Editing a nanobody against a KilA-N domain

Our target is a bacterial KilA-N DNA-binding domain-containing protein.

Target sequence: MNNIVKFEEVEKKIINLRKQKVIIDSDVAKLYGVETRDVNKAVKNNLDKFPVGYIYELTAGELDNLRGEFSTTKFSKTRALPKAFTEKGLYMLATIIKSKRAT

Starting nanobody, numbered sequentially along the chain: DVQLQESGGGLVQAGGSLRLSCAASGSVTFELLAGWWRQAPGKEREFVARITVGIFTKLADSVKGRFTISIDSAENTLALQMNRLKPEDTAVYYCFAEDGGDYWGQGTQVTVSS

Predicted complex (target, then binder):
């Protein structure tokens, strides 16, 4: 069912945020073949399983740094700021996703 | 039954390379936690490499830059590419997976001669 994710593609999606390796929610969604809203819904429905340090919400400044330029129109039009998953956060998400599929 | 089976061990000269493989059977996969540990004679088992959810990798400091861990989901195998091998890499190498329980392979001997 799951396709092989090449190591090179995974490394390109890992970023450093606050001195930690993380991956943003939209890239998590792409790697698992789901929508970003499905990732966020899984977190929302299981919030007690994501202690402090598992997921970070990006600041506007952090998002702008990742995009490589400043634009006030981007921030005035943007939806909620993206979430970034640490190793522990993504592990927990994967267990939730696998549990639902095993039913 | 054996649910993790290592292969690819053997005798190699220092500076050489080996590729270890670990095949998972039954319902066991490498999609949560997977890794390699090793145990040299007279020493405790030590961490070598880990991959978490197929995404986050970690290598022991002693093997960084020389070893690479990877997963082949289609073949349900875990691999350890070992380059620039040193005599101190001599050990039995164990495959590990966590997937609803902890699973260990039987181990494969790697011997690096000078």
């Amino acid at each position: 069912m799951n396709n092989i994710v090449k190591f090179e593609e995974v490394e390109k999606k890992i970023i450093n945020l606050r001195k930690q390796k993380v991956i943003i929610d939209s890239d998590v969604a792409k790697l698992y073949g789901v929508e970003t809203r499905d990732v966020n819904k899984a977190v929302k429905n299981n919030l007690d399983k994501f202690p402090v340090g598992y997921i970070y919400e990006l600041t506007a400044g952090e998002l702008d740094n990742l995009r490589g330029e400043f634009s006030t129109t981007k921030f005035s039009k943007t939806r909620a700021l993206p979430k970034a998953f640490t190793e522990k956060g993504l592990y927990m998400l994967a267990t939730i996703i696998k549990s639902k599929r095993a039913t | 039954d054996v649910q993790l089976q290592e292969s690819g061990g053997g005798l190699v000269q220092a500076g050489g390379s080996l590729r270890l493989s670990c095949a998972a059977s039954g319902s066991v996969t490498f999609e949560l936690l997977a890794g390699w540990w090793r145990q040299a004679p007279g020493k405790e088992r030590e961490f070598v490499a880990r991959i978490t959810v197929g995404i986050f990798t970690k290598l022991a400091d002693s093997v960084k830059g020389r070893f690479t861990i990877s997963i082949d989901s289609a073949e349900n195998t875990l691999a350890l590419q070992m380059n620039r091998l040193k005599p101190e890499d001599t050990a039995v190498y164990y495959c590990f997976a966590e997937d609803g329980g902890d699973y260990w392979g039987q181990g494969t001997q790697v011997t690096v001669s000078s």

All structures and outcomes here come from computation, and none from experiment.

Our first mutant is G54->L, in the binder's CDR2, and it is predicted to be neutral for binding. Glycine only grazes the target's V10, and leucine does little more, brushing V5 and V10. Binder E31 picks up a salt bridge to target R101, but the starting design remains our reference.

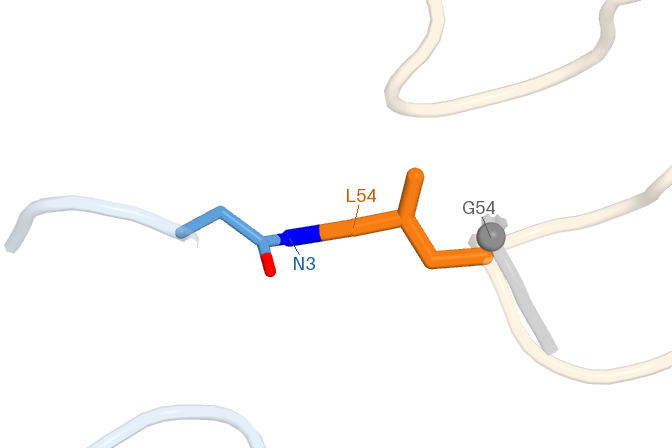
G54->L near target N3, with the old side chain gray, the new one orange and target residues blue. In every panel, a dashed line is a polar contact in that particular model; only those that persist from model to model count as bonds in the text.

In this model, R50->H, also in CDR2, appears to leave the binder no better or worse at binding. Arginine forms a salt bridge with target E87, which the shorter histidine hardly reaches, while binder L32 gains packing on target Y91. Either the bridge is worth little or the packing offsets it. We keep arginine.

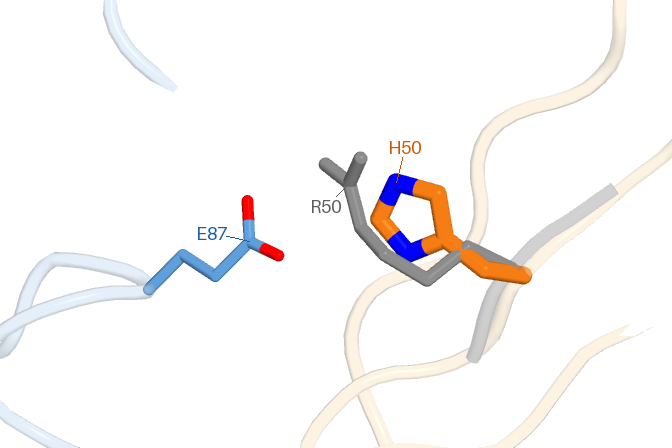
R50->H beside target E87.

It seems that D99->Y, in CDR3, is unfavorable to predicted binding. Aspartate pairs with target K98, and with tyrosine the model cannot place the binder reliably. Trading that charge for a bulky ring is a plausible cause. D99 stays.

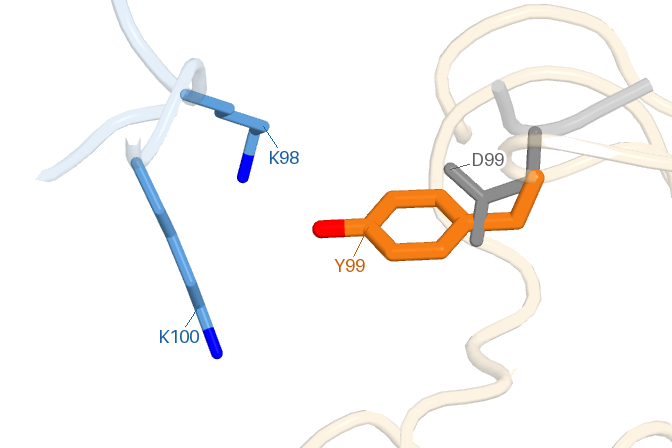
D99->Y with target K98 and K100.

Here's the takeaway for L32->E + G54->Y: predicted binding deteriorates. In CDR1, L32 rests against target A94, T95 and K98, and a carboxylate may suit that helical surface poorly. But this mutant has no dependable pose, and we cannot separate the edits. Neither is kept.

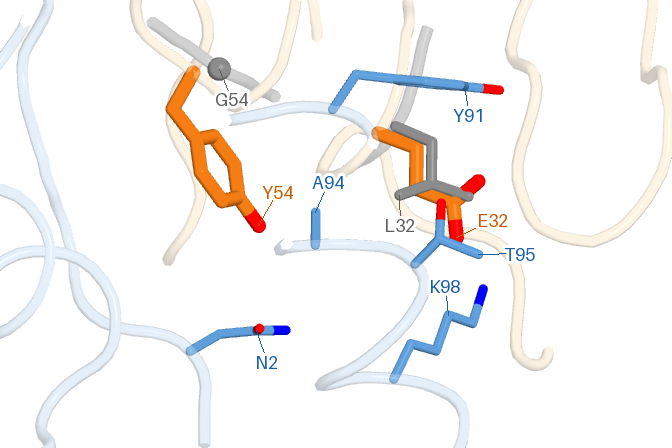
L32->E + G54->Y with target N2, Y91, A94, T95 and K98.

Modelled binding after V53->A + G54->M, both in CDR2, is tentatively much improved. Valine packs against target L90 and Y91. Alanine keeps L90 and adds a backbone hydrogen bond to target Y32, while methionine packs on Y32 too. Perhaps the smaller residue lets the loop settle closer as its flexible neighbor adds surface. The credit goes to the pair, and this mutant becomes the reference.

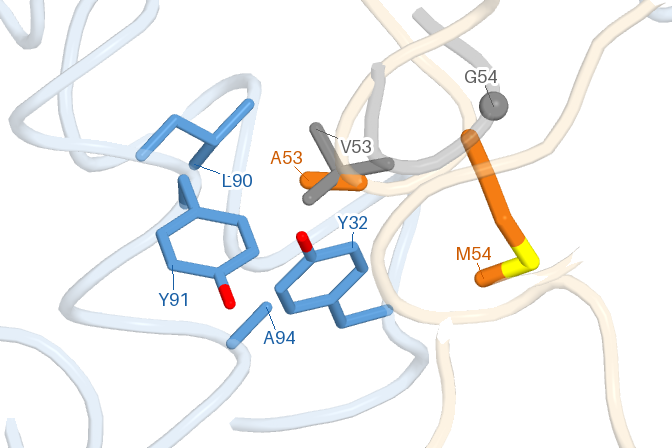
V53->A + G54->M with target Y32, L90, Y91 and A94.

T57->F, within CDR2, is predicted to favor binding. Threonine scarcely meets target F7, whereas the phenyl ring lies against V5, K6, F7 and V10. Binder M54 now packs on V5 as well, and framework I71 makes a backbone-to-backbone hydrogen bond with it. The ring seems to draw the target's N-terminal segment into the interface. We carry F57 into the reference.

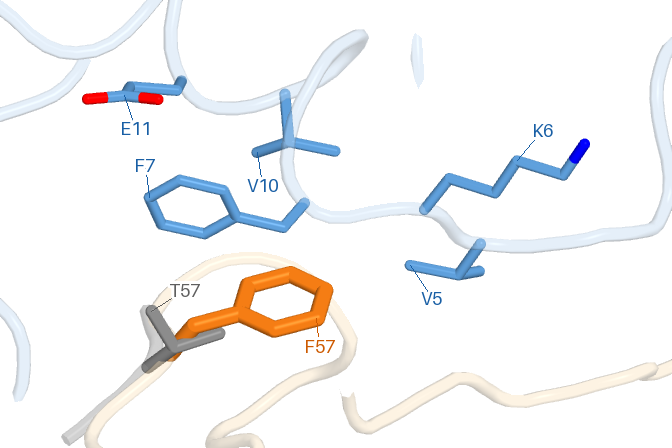
T57->F with target V5, K6, F7, V10 and E11.

T29->Q, in CDR1, is computed to be neutral for binding. Glutamine turns a glancing contact with target K98 into a hydrogen bond, and binder E31 gains packing on that lysine. K98 already has acidic partners, so another polar contact may add little. The reference keeps T29.

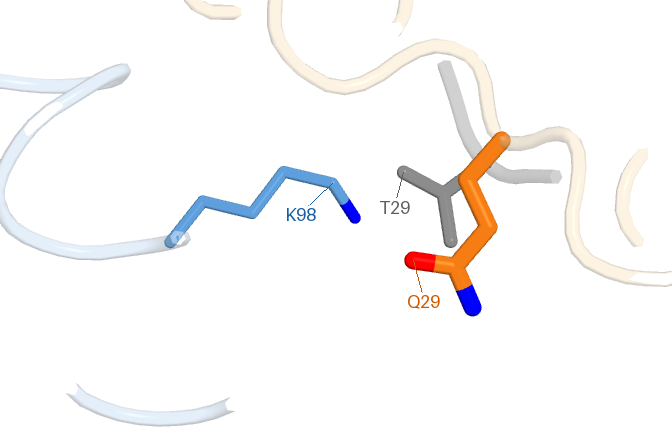
T29->Q beside target K98.

In this model, L33->I, also in CDR1, appears to leave the binder better at binding. Both isomers pack against target Y91, but now binder E98, which hydrogen bonds to that tyrosine, packs on it too. Moving the branch may give a snugger fit around the ring. I33 joins the reference.

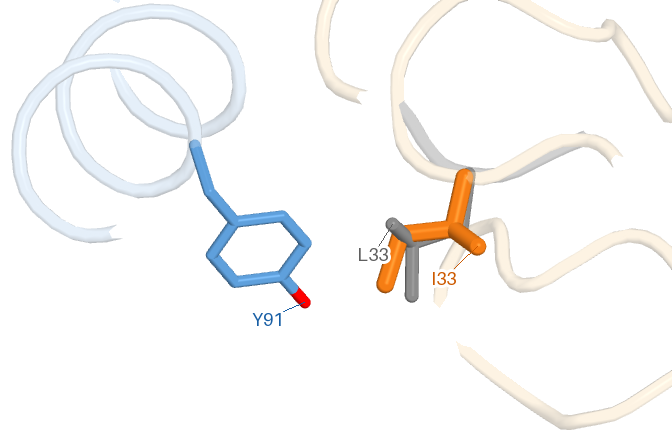
L33->I against target Y91.

It seems that T52->N + D99->E, in CDR2 and CDR3, is strongly unfavorable to predicted binding. Asparagine keeps threonine's hydrogen bond to target E87 and its packing on E87 and Y91, and adds a bond to the E87 backbone. Glutamate keeps the salt bridge to target K98 and also packs there. Only binder E98's packing on Y91 disappears, so the contacts hardly explain a drop this large. We discard both edits.

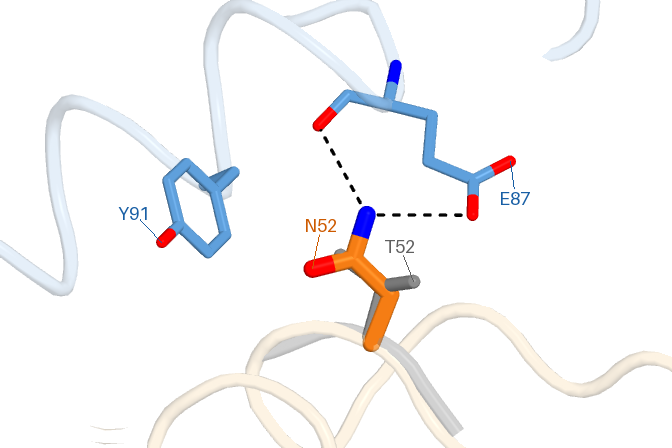
T52->N with target E87 and Y91.

Here's the takeaway for L32->T + R50->K: computed binding deteriorates. Lysine preserves the salt bridge to target E87. Threonine holds on to target Y91 but gives up leucine's reach to A94, T95 and K98, and binder E31 loses its bridge to K98. Since histidine was tolerated at 50, I suspect position 32, though the pair cannot prove it. The reference stands.

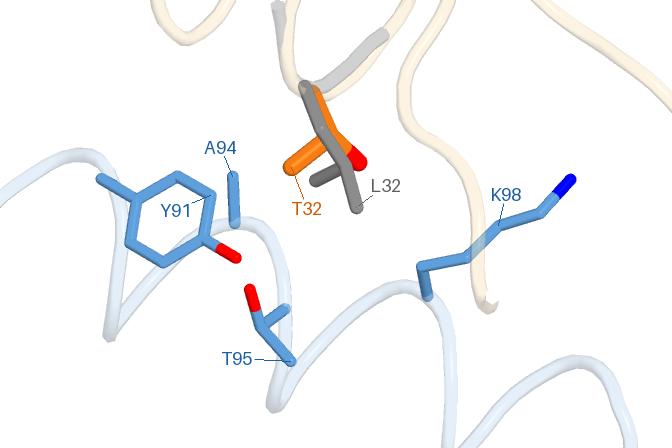
L32->T with target Y91, A94, T95 and K98.

Predicted binding after F56->Y + E98->F, in CDR2 and CDR3, is tentatively much reduced. F56 nestles among target I14, K21, V22, I23, T86, E87 and L90. Tyrosine retains only K21, E87 and L90, perhaps because its hydroxyl fits this largely nonpolar pocket badly. Next door, binder I55 trades target I23 for V5. Phenylalanine at 98 still packs on target Y91 but cannot hydrogen bond to it. Either edit could be costly, and neither is kept.

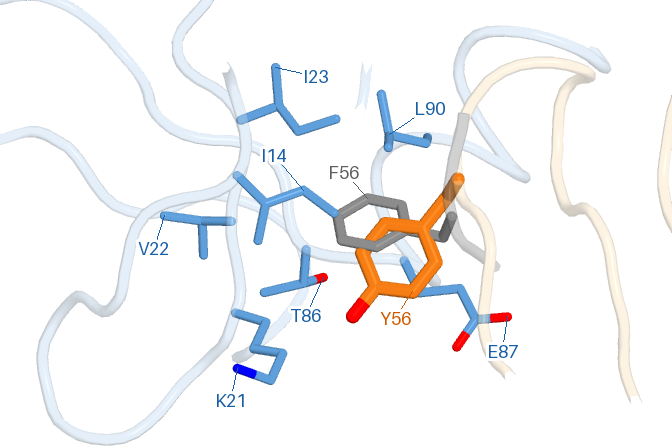
F56->Y with target I14, K21, V22, I23, T86, E87 and L90.

L32->M + F57->A, within CDR1 and CDR2, is predicted to strongly disfavor binding. Methionine meets the same target residues as leucine, while alanine keeps F7 and loses V5, K6 and V10. That suggests the missing ring is the problem, though methionine is not tested alone. We stay with the reference.

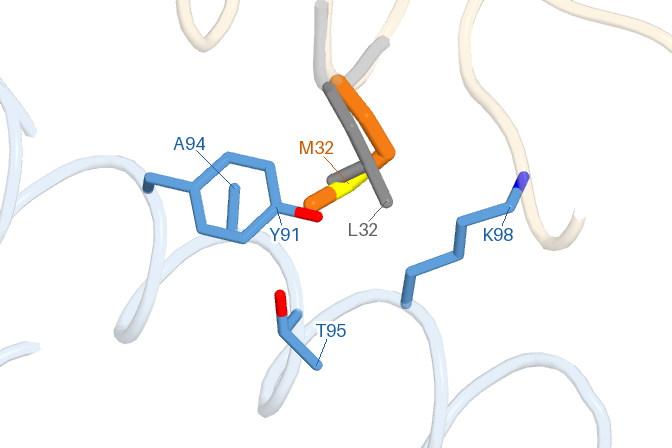
L32->M with target Y91, A94, T95 and K98.

F56->P is computed to be very unfavorable for binding. The model finds no trustworthy pose, so we have no new contacts to read. Proline removes the pocket-filling ring and constrains the CDR2 backbone, and either could matter. F56 stays.

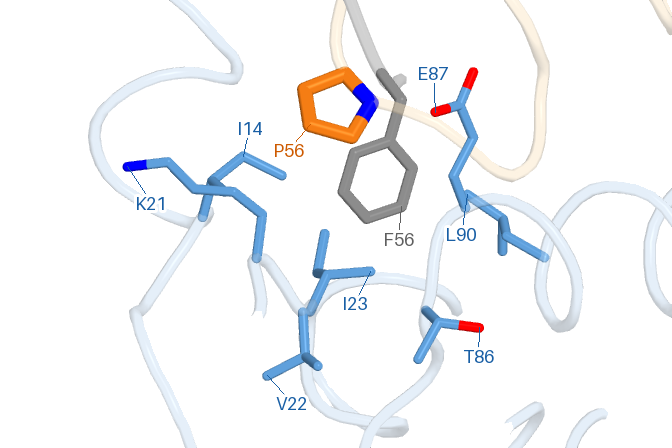
F56->P laid onto the earlier design's pose, with target I14, K21, V22, I23, T86, E87 and L90.

In this model, A53->V + F57->I appears to leave the binder far worse at binding. Valine adds packing on target Y91 and A94 but loses the backbone bond to Y32, and isoleucine reaches only F7. Other binder residues loosen: I55 leaves target Y32, F56 leaves V22, and E98 stops packing on Y91. Valine may prop the loop away, and isoleucine may be too compact to replace a ring. Both edits are dropped.

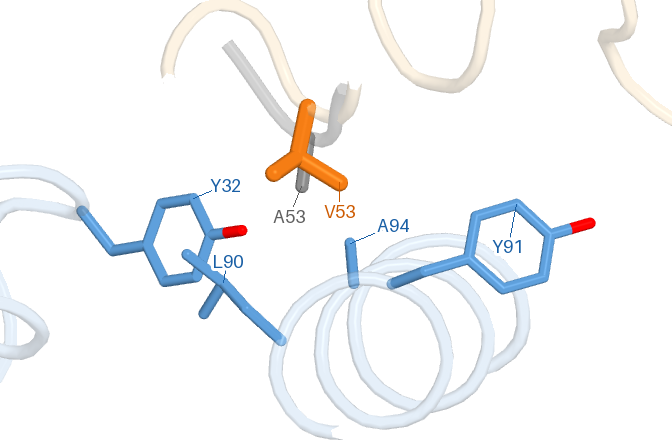
A53->V with target Y32, L90, Y91 and A94.

It seems that I55->L, in CDR2, is strongly unfavorable to predicted binding. Isoleucine packs against target I23, L31, Y32 and L90, and leucine keeps just L31 and Y32. Neighboring F56 also loses target I14, V22 and I23, which a new contact between binder L59 and target F7 does not make up for. The side chains are equal in size, so branching presumably helps seat both residues. We keep I55.

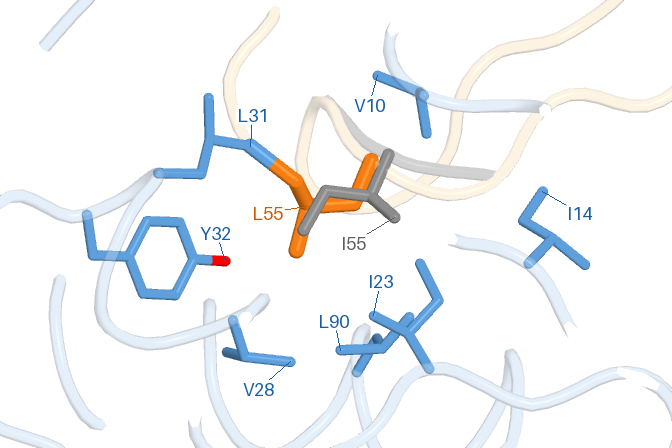
I55->L with target V10, I14, I23, V28, L31, Y32 and L90.

Here's the takeaway for L32->Q + F57->K: modelled binding deteriorates sharply. Glutamine retains only target Y91, and lysine only target F7. Each puts a polar group where a hydrophobic side chain lay across a broader surface, so both may contribute. The reference is unchanged.

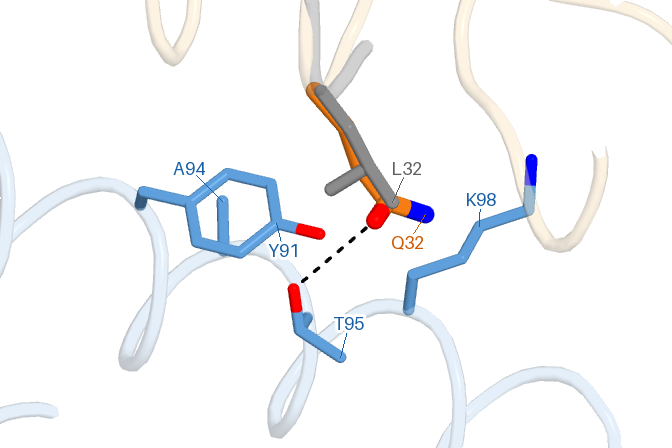
L32->Q with target Y91, A94, T95 and K98.

Computed binding after T29->V + L32->F, both in CDR1, is tentatively much reduced. In the current reference, T29 hydrogen bonds to target K98, and valine, lacking the hydroxyl, makes no stable contact. Phenylalanine meets the same target residues as leucine, though perhaps with a poorer fit. The contacts do not settle which edit matters, and we keep neither.

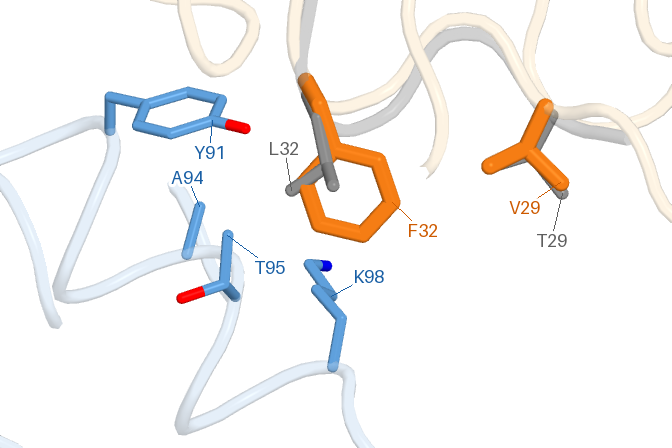
T29->V + L32->F with target Y91, A94, T95 and K98.

The best design overall therefore carries L33->I + V53->A + G54->M + T57->F. It has a confidently modelled interface and is predicted to bind far better than the start.

Final sequence: DVQLQESGGGLVQAGGSLRLSCAASGSVTFELIAGWWRQAPGKEREFVARITAMIFFKLADSVKGRFTISIDSAENTLALQMNRLKPEDTAVYYCFAEDGGDYWGQGTQVTVSS

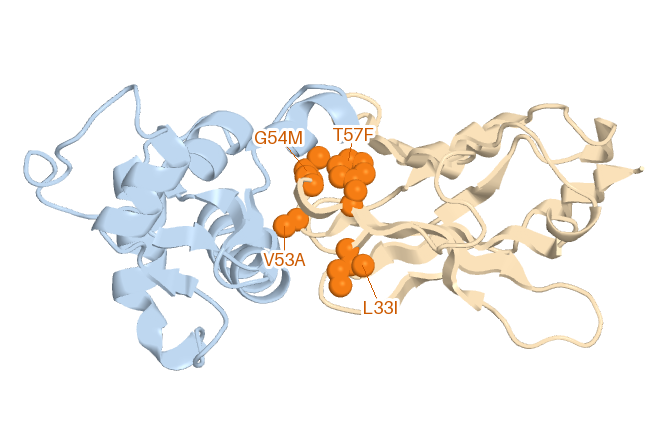
The whole final complex, with the target pale blue, the binder pale orange and side chains that differ from the start as orange spheres.

So what does this target want? The predictions favor a closely fitted hydrophobic CDR2: isoleucine at 55 against target I23, L31, Y32 and L90, phenylalanine at 56 in the adjoining pocket, and phenylalanine at 57 across target V5 through V10. They favor a small alanine at 53 paired with methionine at 54, which in the final model rests on target M1 and V5. Framework I71 and S73 secure that same N-terminal segment through backbone hydrogen bonds.

Along the helix bearing target Y91, they favor leucine at binder position 32 and isoleucine at 33, with polar partners around them: T52 for target E87, E98 for Y91, and the acidic E31 and D99 for K98, with E31 also reaching R101. Position 50 tolerates histidine, and position 29 glutamine.

They disfavor leucine at 55, proline at 56 and tyrosine at 99. Every mutant that replaces L32 or F57 also fares worse, although always with a second edit present. Even conservative substitutions deserve caution here, because the modelled interface appears to depend on side-chain shape as much as on chemical class.